# Side-chain changes in a minibinder against a bacterial ferredoxin

The binder covered a patch of loops and short helices on a bacterial ferredoxin, an iron–sulfur electron carrier. This surface combined cysteines, prolines and other nonpolar residues with exposed backbone and several acidic side chains.

Target sequence: MPYVITEACISVKDKSCVDVCPVDCIYEGADQLYIHPDECIDCGACEPECPVTAIFPEEDVPVQLKSFIGKNKDVFNGENPPGRPTR

Starting design, a helical minibinder of 77 residues: PPNGGFSAREILRMIERERRRMAGHPEIARSLALVAEELAREPRLSIDEVVAAAARRYGISEKMALVARGMVRHAMQ

Predicted starting complex, target first:
């Protein structure tokens, strides 16, 4: 199961998680960072690096945040998908 | 305690499990194996220290050192 970036990332976009991703599957949206669900290899390295604890494995996303599972998937299928993160 | 209350032996078992899980990703699996080798040599080092030492000794790239550190920290949770 992929990892999912949730609500705490909104307007924070710390980007510490980007540096640790071995497949570079963390992308930058206008509002938050997004992990590409088809590219994620489920290594887990990004989770402890997030200072606001926004990152969960899909199966552990809190119930009140479960809409973020679909959001993280849908943004890559939209007209303006997240791009490569800036430093 | 430097490693969250886990002994070096416990961390070595965690790293071996992660290495097996990453068998399809040889660069990651290799980096984890090298961190484990360094921890076995220097069991009193913190995870940050052992990853840095392994990177120096075995030539682990900066990216793979960060990946290995993150995976070990994740496993210790």
């Amino acid at each position: 199961m992929p990892y999912v970036i949730t609500e705490a990332c909104i307007s924070v976009k710390d980007k510490s998680c980007v540096d640790v991703c071995p497949v570079d599957c963390i992308y930058e949206g206008a509002d938050q960072l997004y992990i590409h669900p088809d590219e994620c290899i489920d290594c887990g390295a990004c989770e402890p690096e997030c200072p606001v604890t926004a990152i969960f494995p899909e199966e552990d996303v809190p119930v009140q945040l479960k809409s973020f599972i679909g959001k993280n998937k849908d943004v890559f299928n939209g007209e303006n998908p997240p791009g490569r993160p800036t430093r | 305690p430097p490693n969250g209350g886990f002994s070096a032996r416990e961390i070595l078992r965690m790293i071996e499990r992660e290495r097996r899980r990453m068998a399809g990703h040889p660069e990651i699996a290799r980096s984890l194996a090298l961190v484990a080798e360094e921890l076995a040599r220097e069991p009193r080092l913190s995870i940050d220290e052992v990853v840095a030492a392994a990177a120096r000794r075995y030539g682990i790239s900066e990216k793979m050192a960060l990946v290995a550190r993150g995976m070990v920290r994740h496993a210790m949770q």

All structures and binding outcomes came from computational modelling, not from measurement. Each mutant was made from and compared with the best design so far, called the reference.

## 1. V67T

V67T was a predicted gain for binding and was carried forward. Like valine, Thr67 in the binder's fourth helix lay against target Pro22, but it also hydrogen-bonded to the backbone of target Val20. Binder Met64 gained contact with target Pro22, and binder Leu66 with target Val20. Threonine probably helped by supplying a hydroxyl in a valine-like shape.

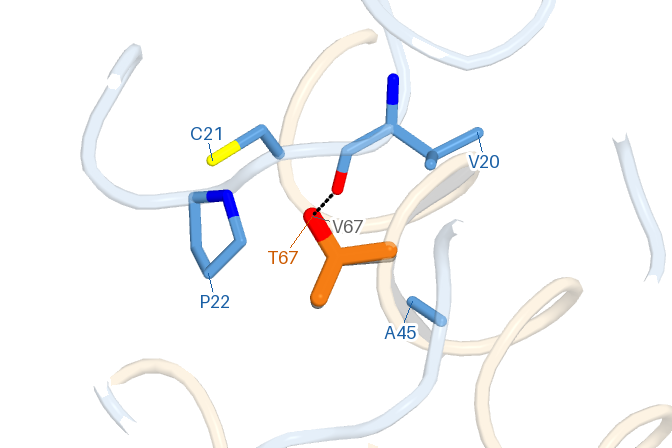
V67T with target Val20, Cys21, Pro22 and Ala45, showing the old side chain in gray, the new in orange and the target in blue. Each close-up shows one of several predicted models, with close polar atoms joined by dashes; the discussion ignores those that don't recur across predictions.

## 2. L66F

The computed verdict on L66F was detrimental, and leucine stayed. Both side chains reached from the fourth helix to target Asp19 and Val20, so the contacts did not explain the loss.

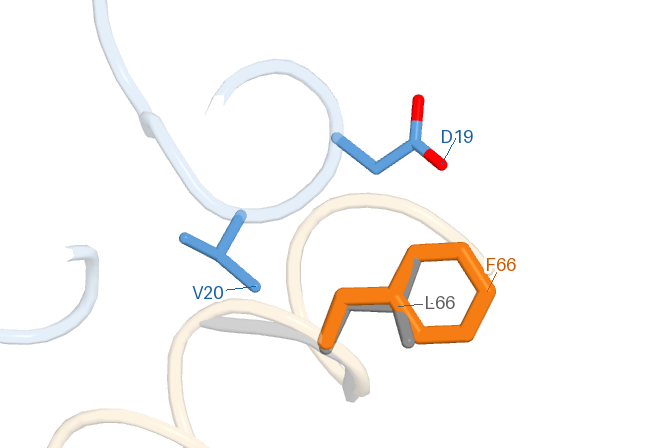
L66F with target Asp19 and Val20.

## 3. H25Y+H74R

H25Y+H74R seemed to help modelled binding, and this mutant became the reference. Binder Tyr25, in a loop, kept histidine's contact with target Ile41. Binder Arg74, in the fourth helix, stayed against target Gly44 and Pro48 but gave up hydrogen bonds to Tyr3 and Glu47. The contacts did not account for the gain, and neither change could be credited alone.

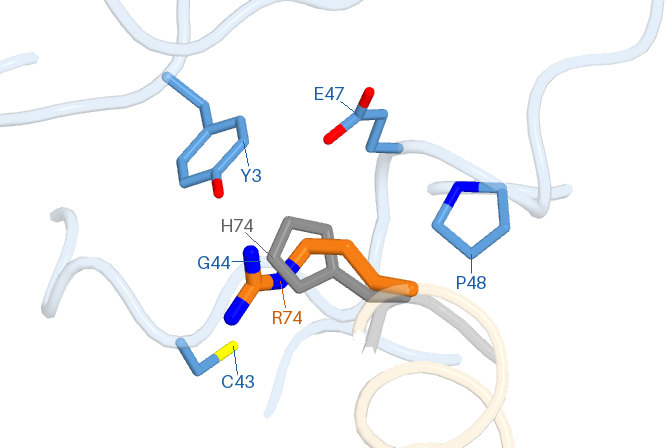
H74R with target Tyr3, Gly44, Glu47 and Pro48.

## 4. K63L+G70L

With K63L+G70L, both in the fourth helix, predicted binding appeared greatly diminished. Binder Lys63 had hydrogen-bonded to the target backbone at Asp19 and Cys21 and formed a salt bridge with Asp24, while binder Gly70 had only grazed the surface. The mutant could not be placed reliably. Lost polar bonds at 63 and crowding at 70 were both plausible causes.

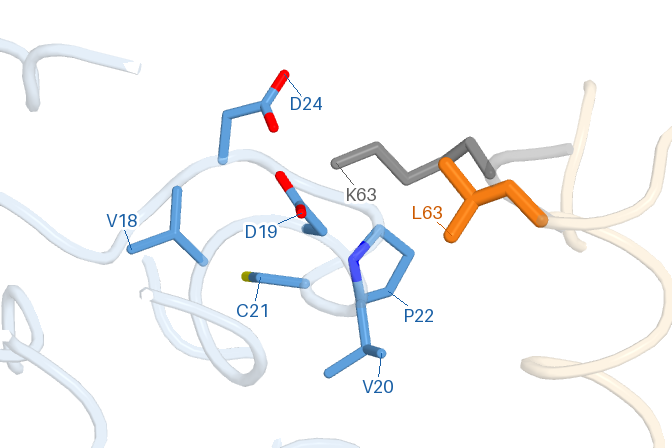
K63L with target Asp19, Cys21 and Asp24.

## 5. L66H+R74Y

As a result of L66H+R74Y, predicted affinity decreased sharply. Binder His66 touched target Asp19 but lost Val20, perhaps because a polar ring suited valine less well than leucine did. Binder Tyr74 kept target Gly44 and Pro48 and added a hydrogen bond to Tyr3, which did not rescue the pair.

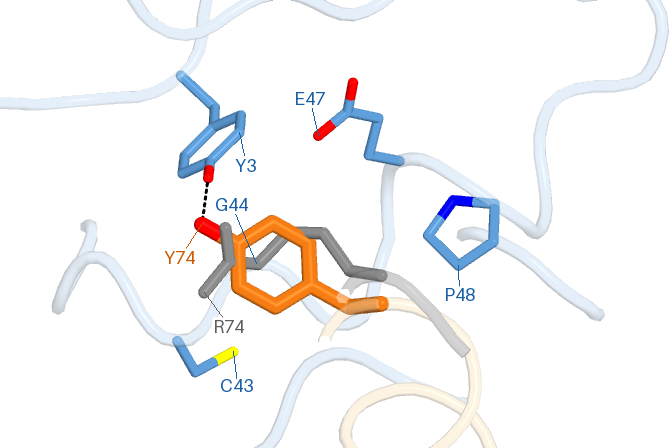
R74Y with target Tyr3, Gly44 and Pro48.

## 6. R73L+R74L

R73L+R74L was a loss for computed binding. Binder Leu73, in the fourth helix, still met target Pro48 but lacked arginine's hydrogen bond to that residue's backbone and its salt bridge with target Glu49. Binder Leu74 lay against target Gly44, Glu47 and Pro48. Nonpolar contact was probably a poor replacement for positive charge beside this acidic helix.

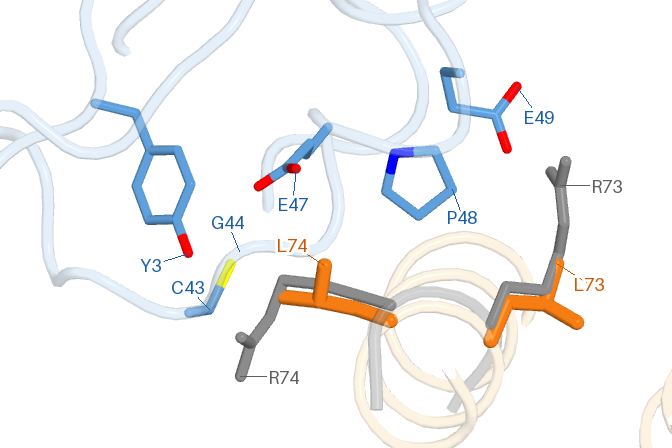
R73L+R74L with target Gly44, Glu47, Pro48 and Glu49.

## 7. E49R+I60V+V72L

E49R+I60V+V72L was predicted to be beneficial, and all three changes entered the reference. Binder positions 49 (third helix), 60 (a loop) and 72 (fourth helix) had no persistent target contact before or after, leaving the gain unexplained. A more positive charge may have suited the acidic target, but no change was tested separately.

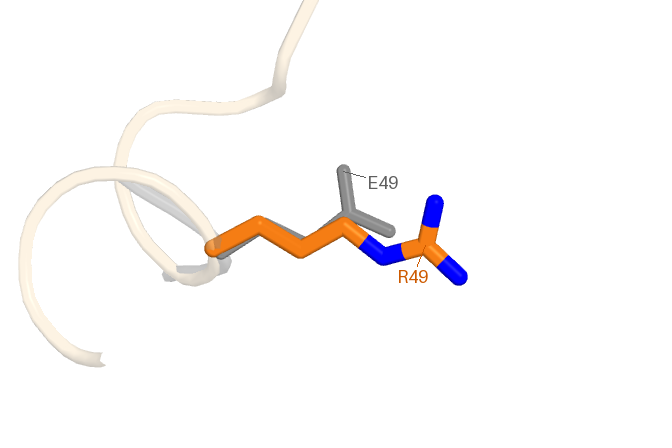
The binder's E49R change, with no target residue near enough to draw.

## 8. M71L

M71L seemed to hurt modelled binding. Leucine at this fourth-helix position touched target Cys43 and Ala45, as methionine had, and binder Arg74 gained a hydrogen bond to target Tyr3. The contacts offered no explanation, although the flexible, unbranched methionine may have fitted this loop better.

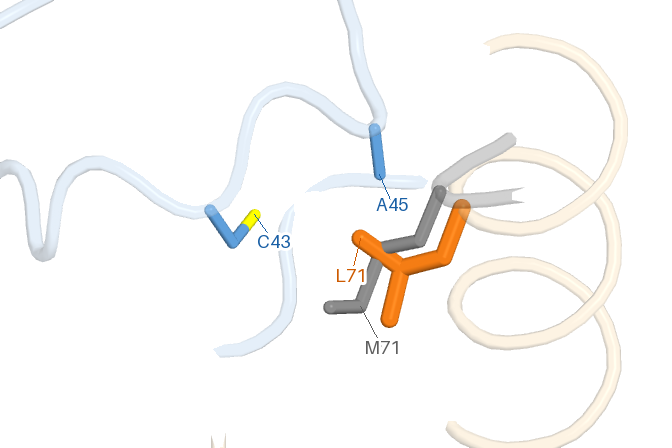
M71L with target Cys43 and Ala45.

## 9. E18Y+K63H+L66H

In the presence of E18Y+K63H+L66H, predicted binding appeared much weaker, and no dependable binding arrangement emerged. Binder Glu18, in the first helix, had only brushed target Cys43, whereas binder Lys63 and Leu66 had engaged the target from Val18 to Asp24. Histidine, shorter than lysine and mostly neutral, probably could not reproduce the bonds at 63, though its share was unknown.

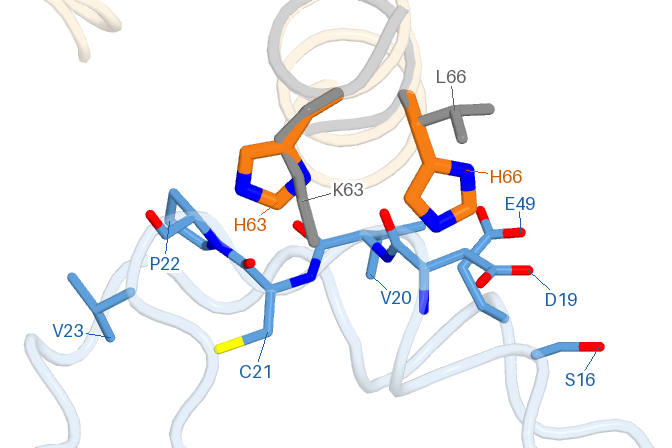
K63H+L66H laid onto the earlier design's pose, with target Asp19, Val20, Cys21 and Pro22.

## 10. T67I+R73K

Computed affinity fell steeply as a result of T67I+R73K. Binder Ile67 touched target Val20 and Pro22 without threonine's hydrogen bond. Binder Lys73 still met target Pro48 but lost the backbone hydrogen bond and the bridge to target Glu49, suggesting that charge alone could not replace arginine. Binder Lys63, Met64 and Leu66 also lost contacts.

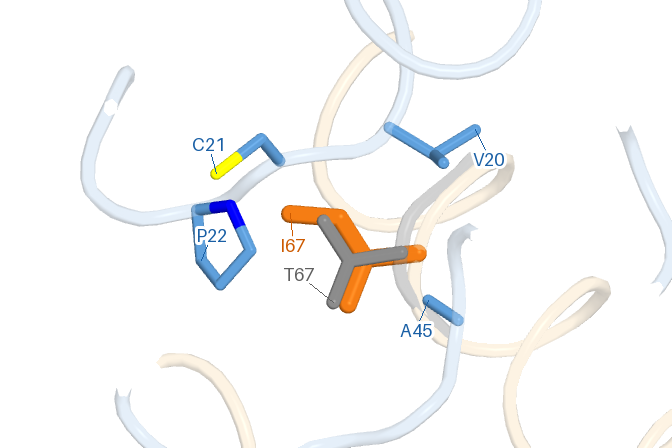
T67I with target Val20, Cys21, Pro22 and Ala45.

## 11. M22F+G70A+M71L

M22F+G70A+M71L was a large predicted loss for binding, beyond that of M71L alone. Binder Phe22, in the first helix, kept target Cys43, and binder Leu71 kept target Cys43 and Ala45. Binder Ala70 now pressed against target Val20, Ala45 and Glu49. Meanwhile, binder Arg69 lost its salt bridge to target Glu49, and binder Leu66 and Arg73 lost packing. The added methyl group may have displaced the helix.

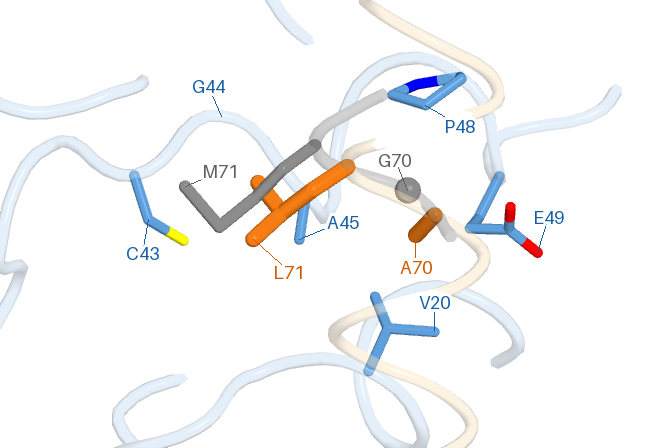
G70A+M71L with target Val20, Cys43, Ala45 and Glu49.

## 12. Y25R+R74K

The computed verdict on Y25R+R74K was strongly detrimental. Binder Tyr25 had rested on target Ile41, and binder Arg74 on target Gly44 and Pro48. The mutant's position was too uncertain for contacts to reveal a cause.

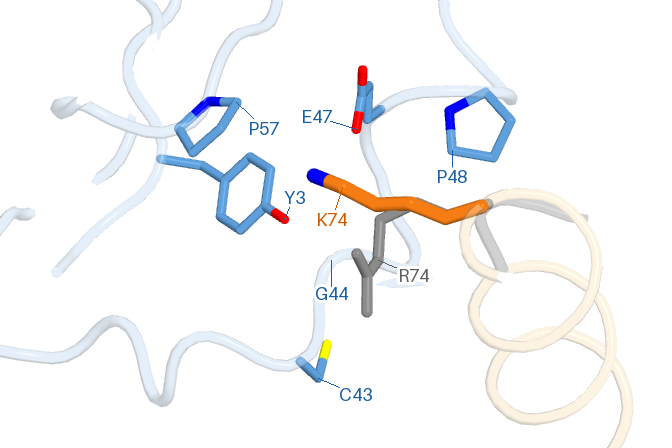
R74K laid onto the earlier design's pose, with target Tyr3, Gly44, Glu47 and Pro48.

## 13. K63T+M71L+Q77F

K63T+M71L+Q77F seemed to hurt modelled binding severely and gave no reliable complex. M71L alone had cost less, and the binder's terminal Gln77 had only skimmed target Glu47 and Pro48. A short, uncharged threonine probably could not replace binder Lys63 at target Asp24, although the new phenylalanine could also have contributed.

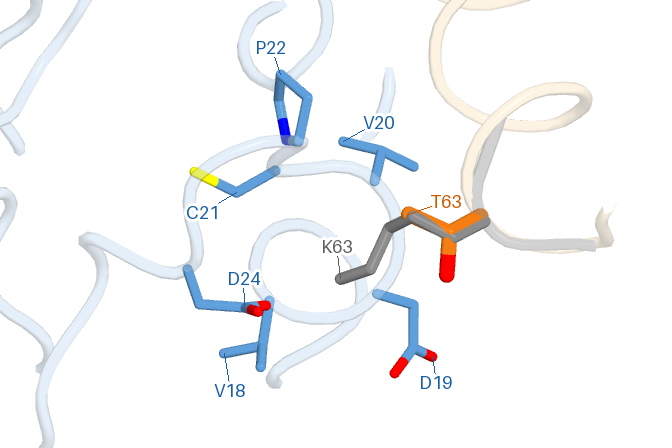
K63T laid onto the earlier design's pose, with target Val18, Asp19, Cys21 and Asp24.

## 14. Y25Q+M71G+R73G

With Y25Q+M71G+R73G, predicted binding appeared far weaker, and the binder's placement was uncertain. The changes removed the ring beside target Ile41 and the side chains that had met target Cys43, Ala45, Pro48 and Glu49. The glycines may also have destabilized the fourth helix.

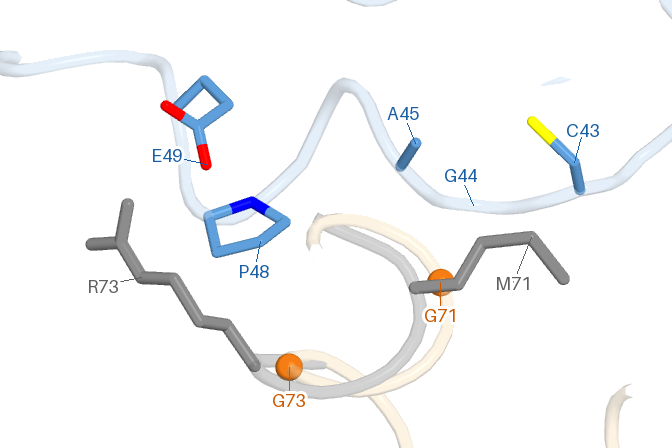
M71G+R73G laid onto the earlier design's pose, with target Cys43, Ala45, Pro48 and Glu49.

## 15. Y25R

As a result of Y25R, expected affinity decreased. Binder Arg25 still touched target Ile41, and binder Arg21 gained packing against target Cys43. An aromatic ring may have suited the nonpolar isoleucine better than a charged chain did. The loss was smaller than with Y25R+R74K, implying that R74K had added harm in that pair.

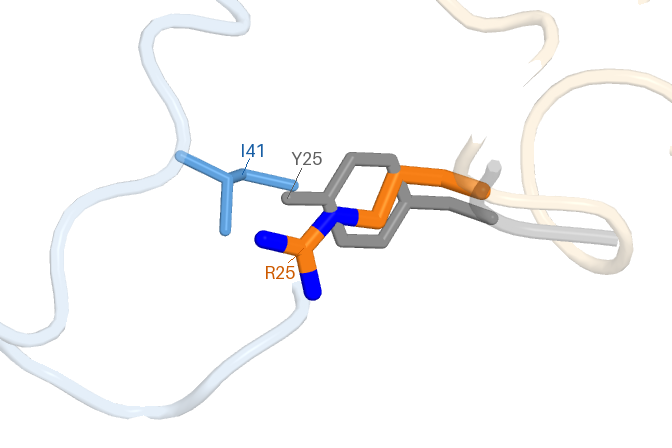
Y25R with target Ile41.

## 16. I28E+M71I+R73K

I28E+M71I+R73K was a large loss for computed binding. Binder Glu28, in the second helix, put a presumably unfavorable charge against target Pro22, where isoleucine had been. Binder Ile71 kept methionine's contacts, while binder Lys73 again lost arginine's polar bonds. New bonds from binder Arg74 to target Tyr3 and Glu47 did not compensate.

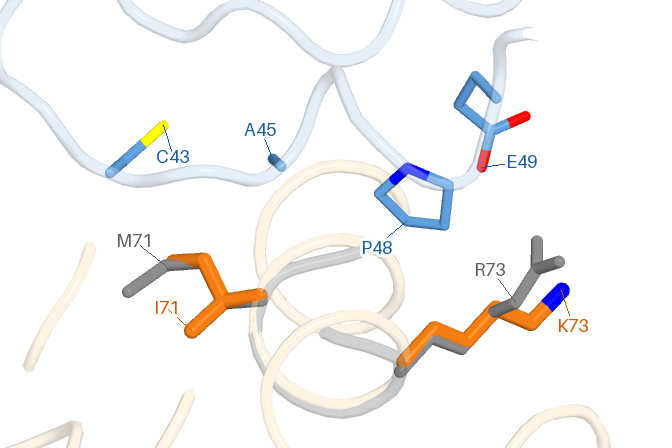
M71I+R73K with target Cys43, Ala45, Pro48 and Glu49.

## 17. L66H+R73V

L66H+R73V was predicted to be strongly detrimental. Binder His66 kept target Val20 but lost Asp19, again covering only part of leucine's footprint. Binder Val73 touched target Pro48 but could neither hydrogen-bond to its backbone nor pair with target Glu49. Both changes may have contributed.

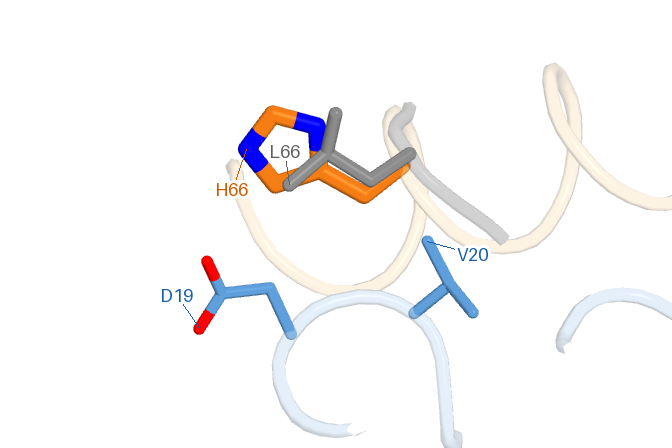
L66H with target Asp19 and Val20.

## Final design and target preferences

The best design was mutant 7, carrying H25Y+E49R+I60V+V67T+V72L+H74R. Its predicted binding was far better than that of the starting design, and its interface was modelled with confidence.

Final sequence: PPNGGFSAREILRMIERERRRMAGYPEIARSLALVAEELAREPRLSIDRVVAAAARRYGVSEKMALTARGMLRRAMQ

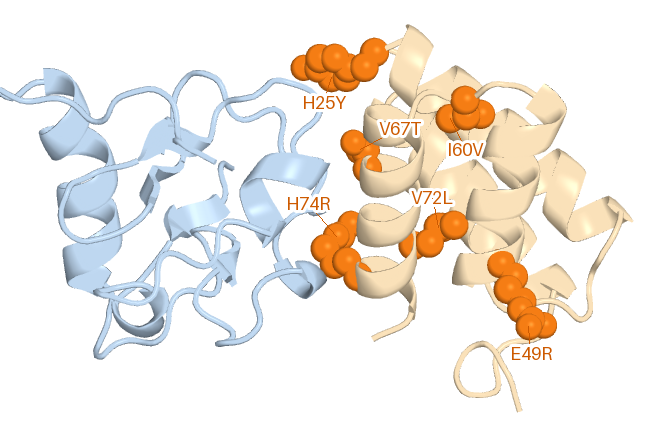
The final complex, with the target pale blue, the binder pale orange and side chains that differ from the start as orange spheres.

The predictions favored a fourth helix that paired with the target's acids and exposed backbone. Binder Lys63 bridged to target Asp24 and binder Arg73 to target Glu49, each also bonding to backbone. Binder Thr67 supplied a small hydroxyl-bearing side chain, the only gain traced to a single change. Binder Arg21 (to the backbone of target Asp42 and Cys43) and binder Arg69 (to target Glu49) added polar bonds but were never varied.

For packing, the preferred binder had aliphatic Leu66 and Ile28, flexible Met71 and Met22, and aromatic Tyr25, with Gly70 where the helix ran close to the target. Support for Met22, Ile28 and Gly70 came only from combined changes, as did that for Arg74 and the changes outside the interface.

The predictions argued against Phe66, Leu71 and Arg25 individually, and against every tested combination that replaced Lys63 or Arg73 or enlarged Gly70.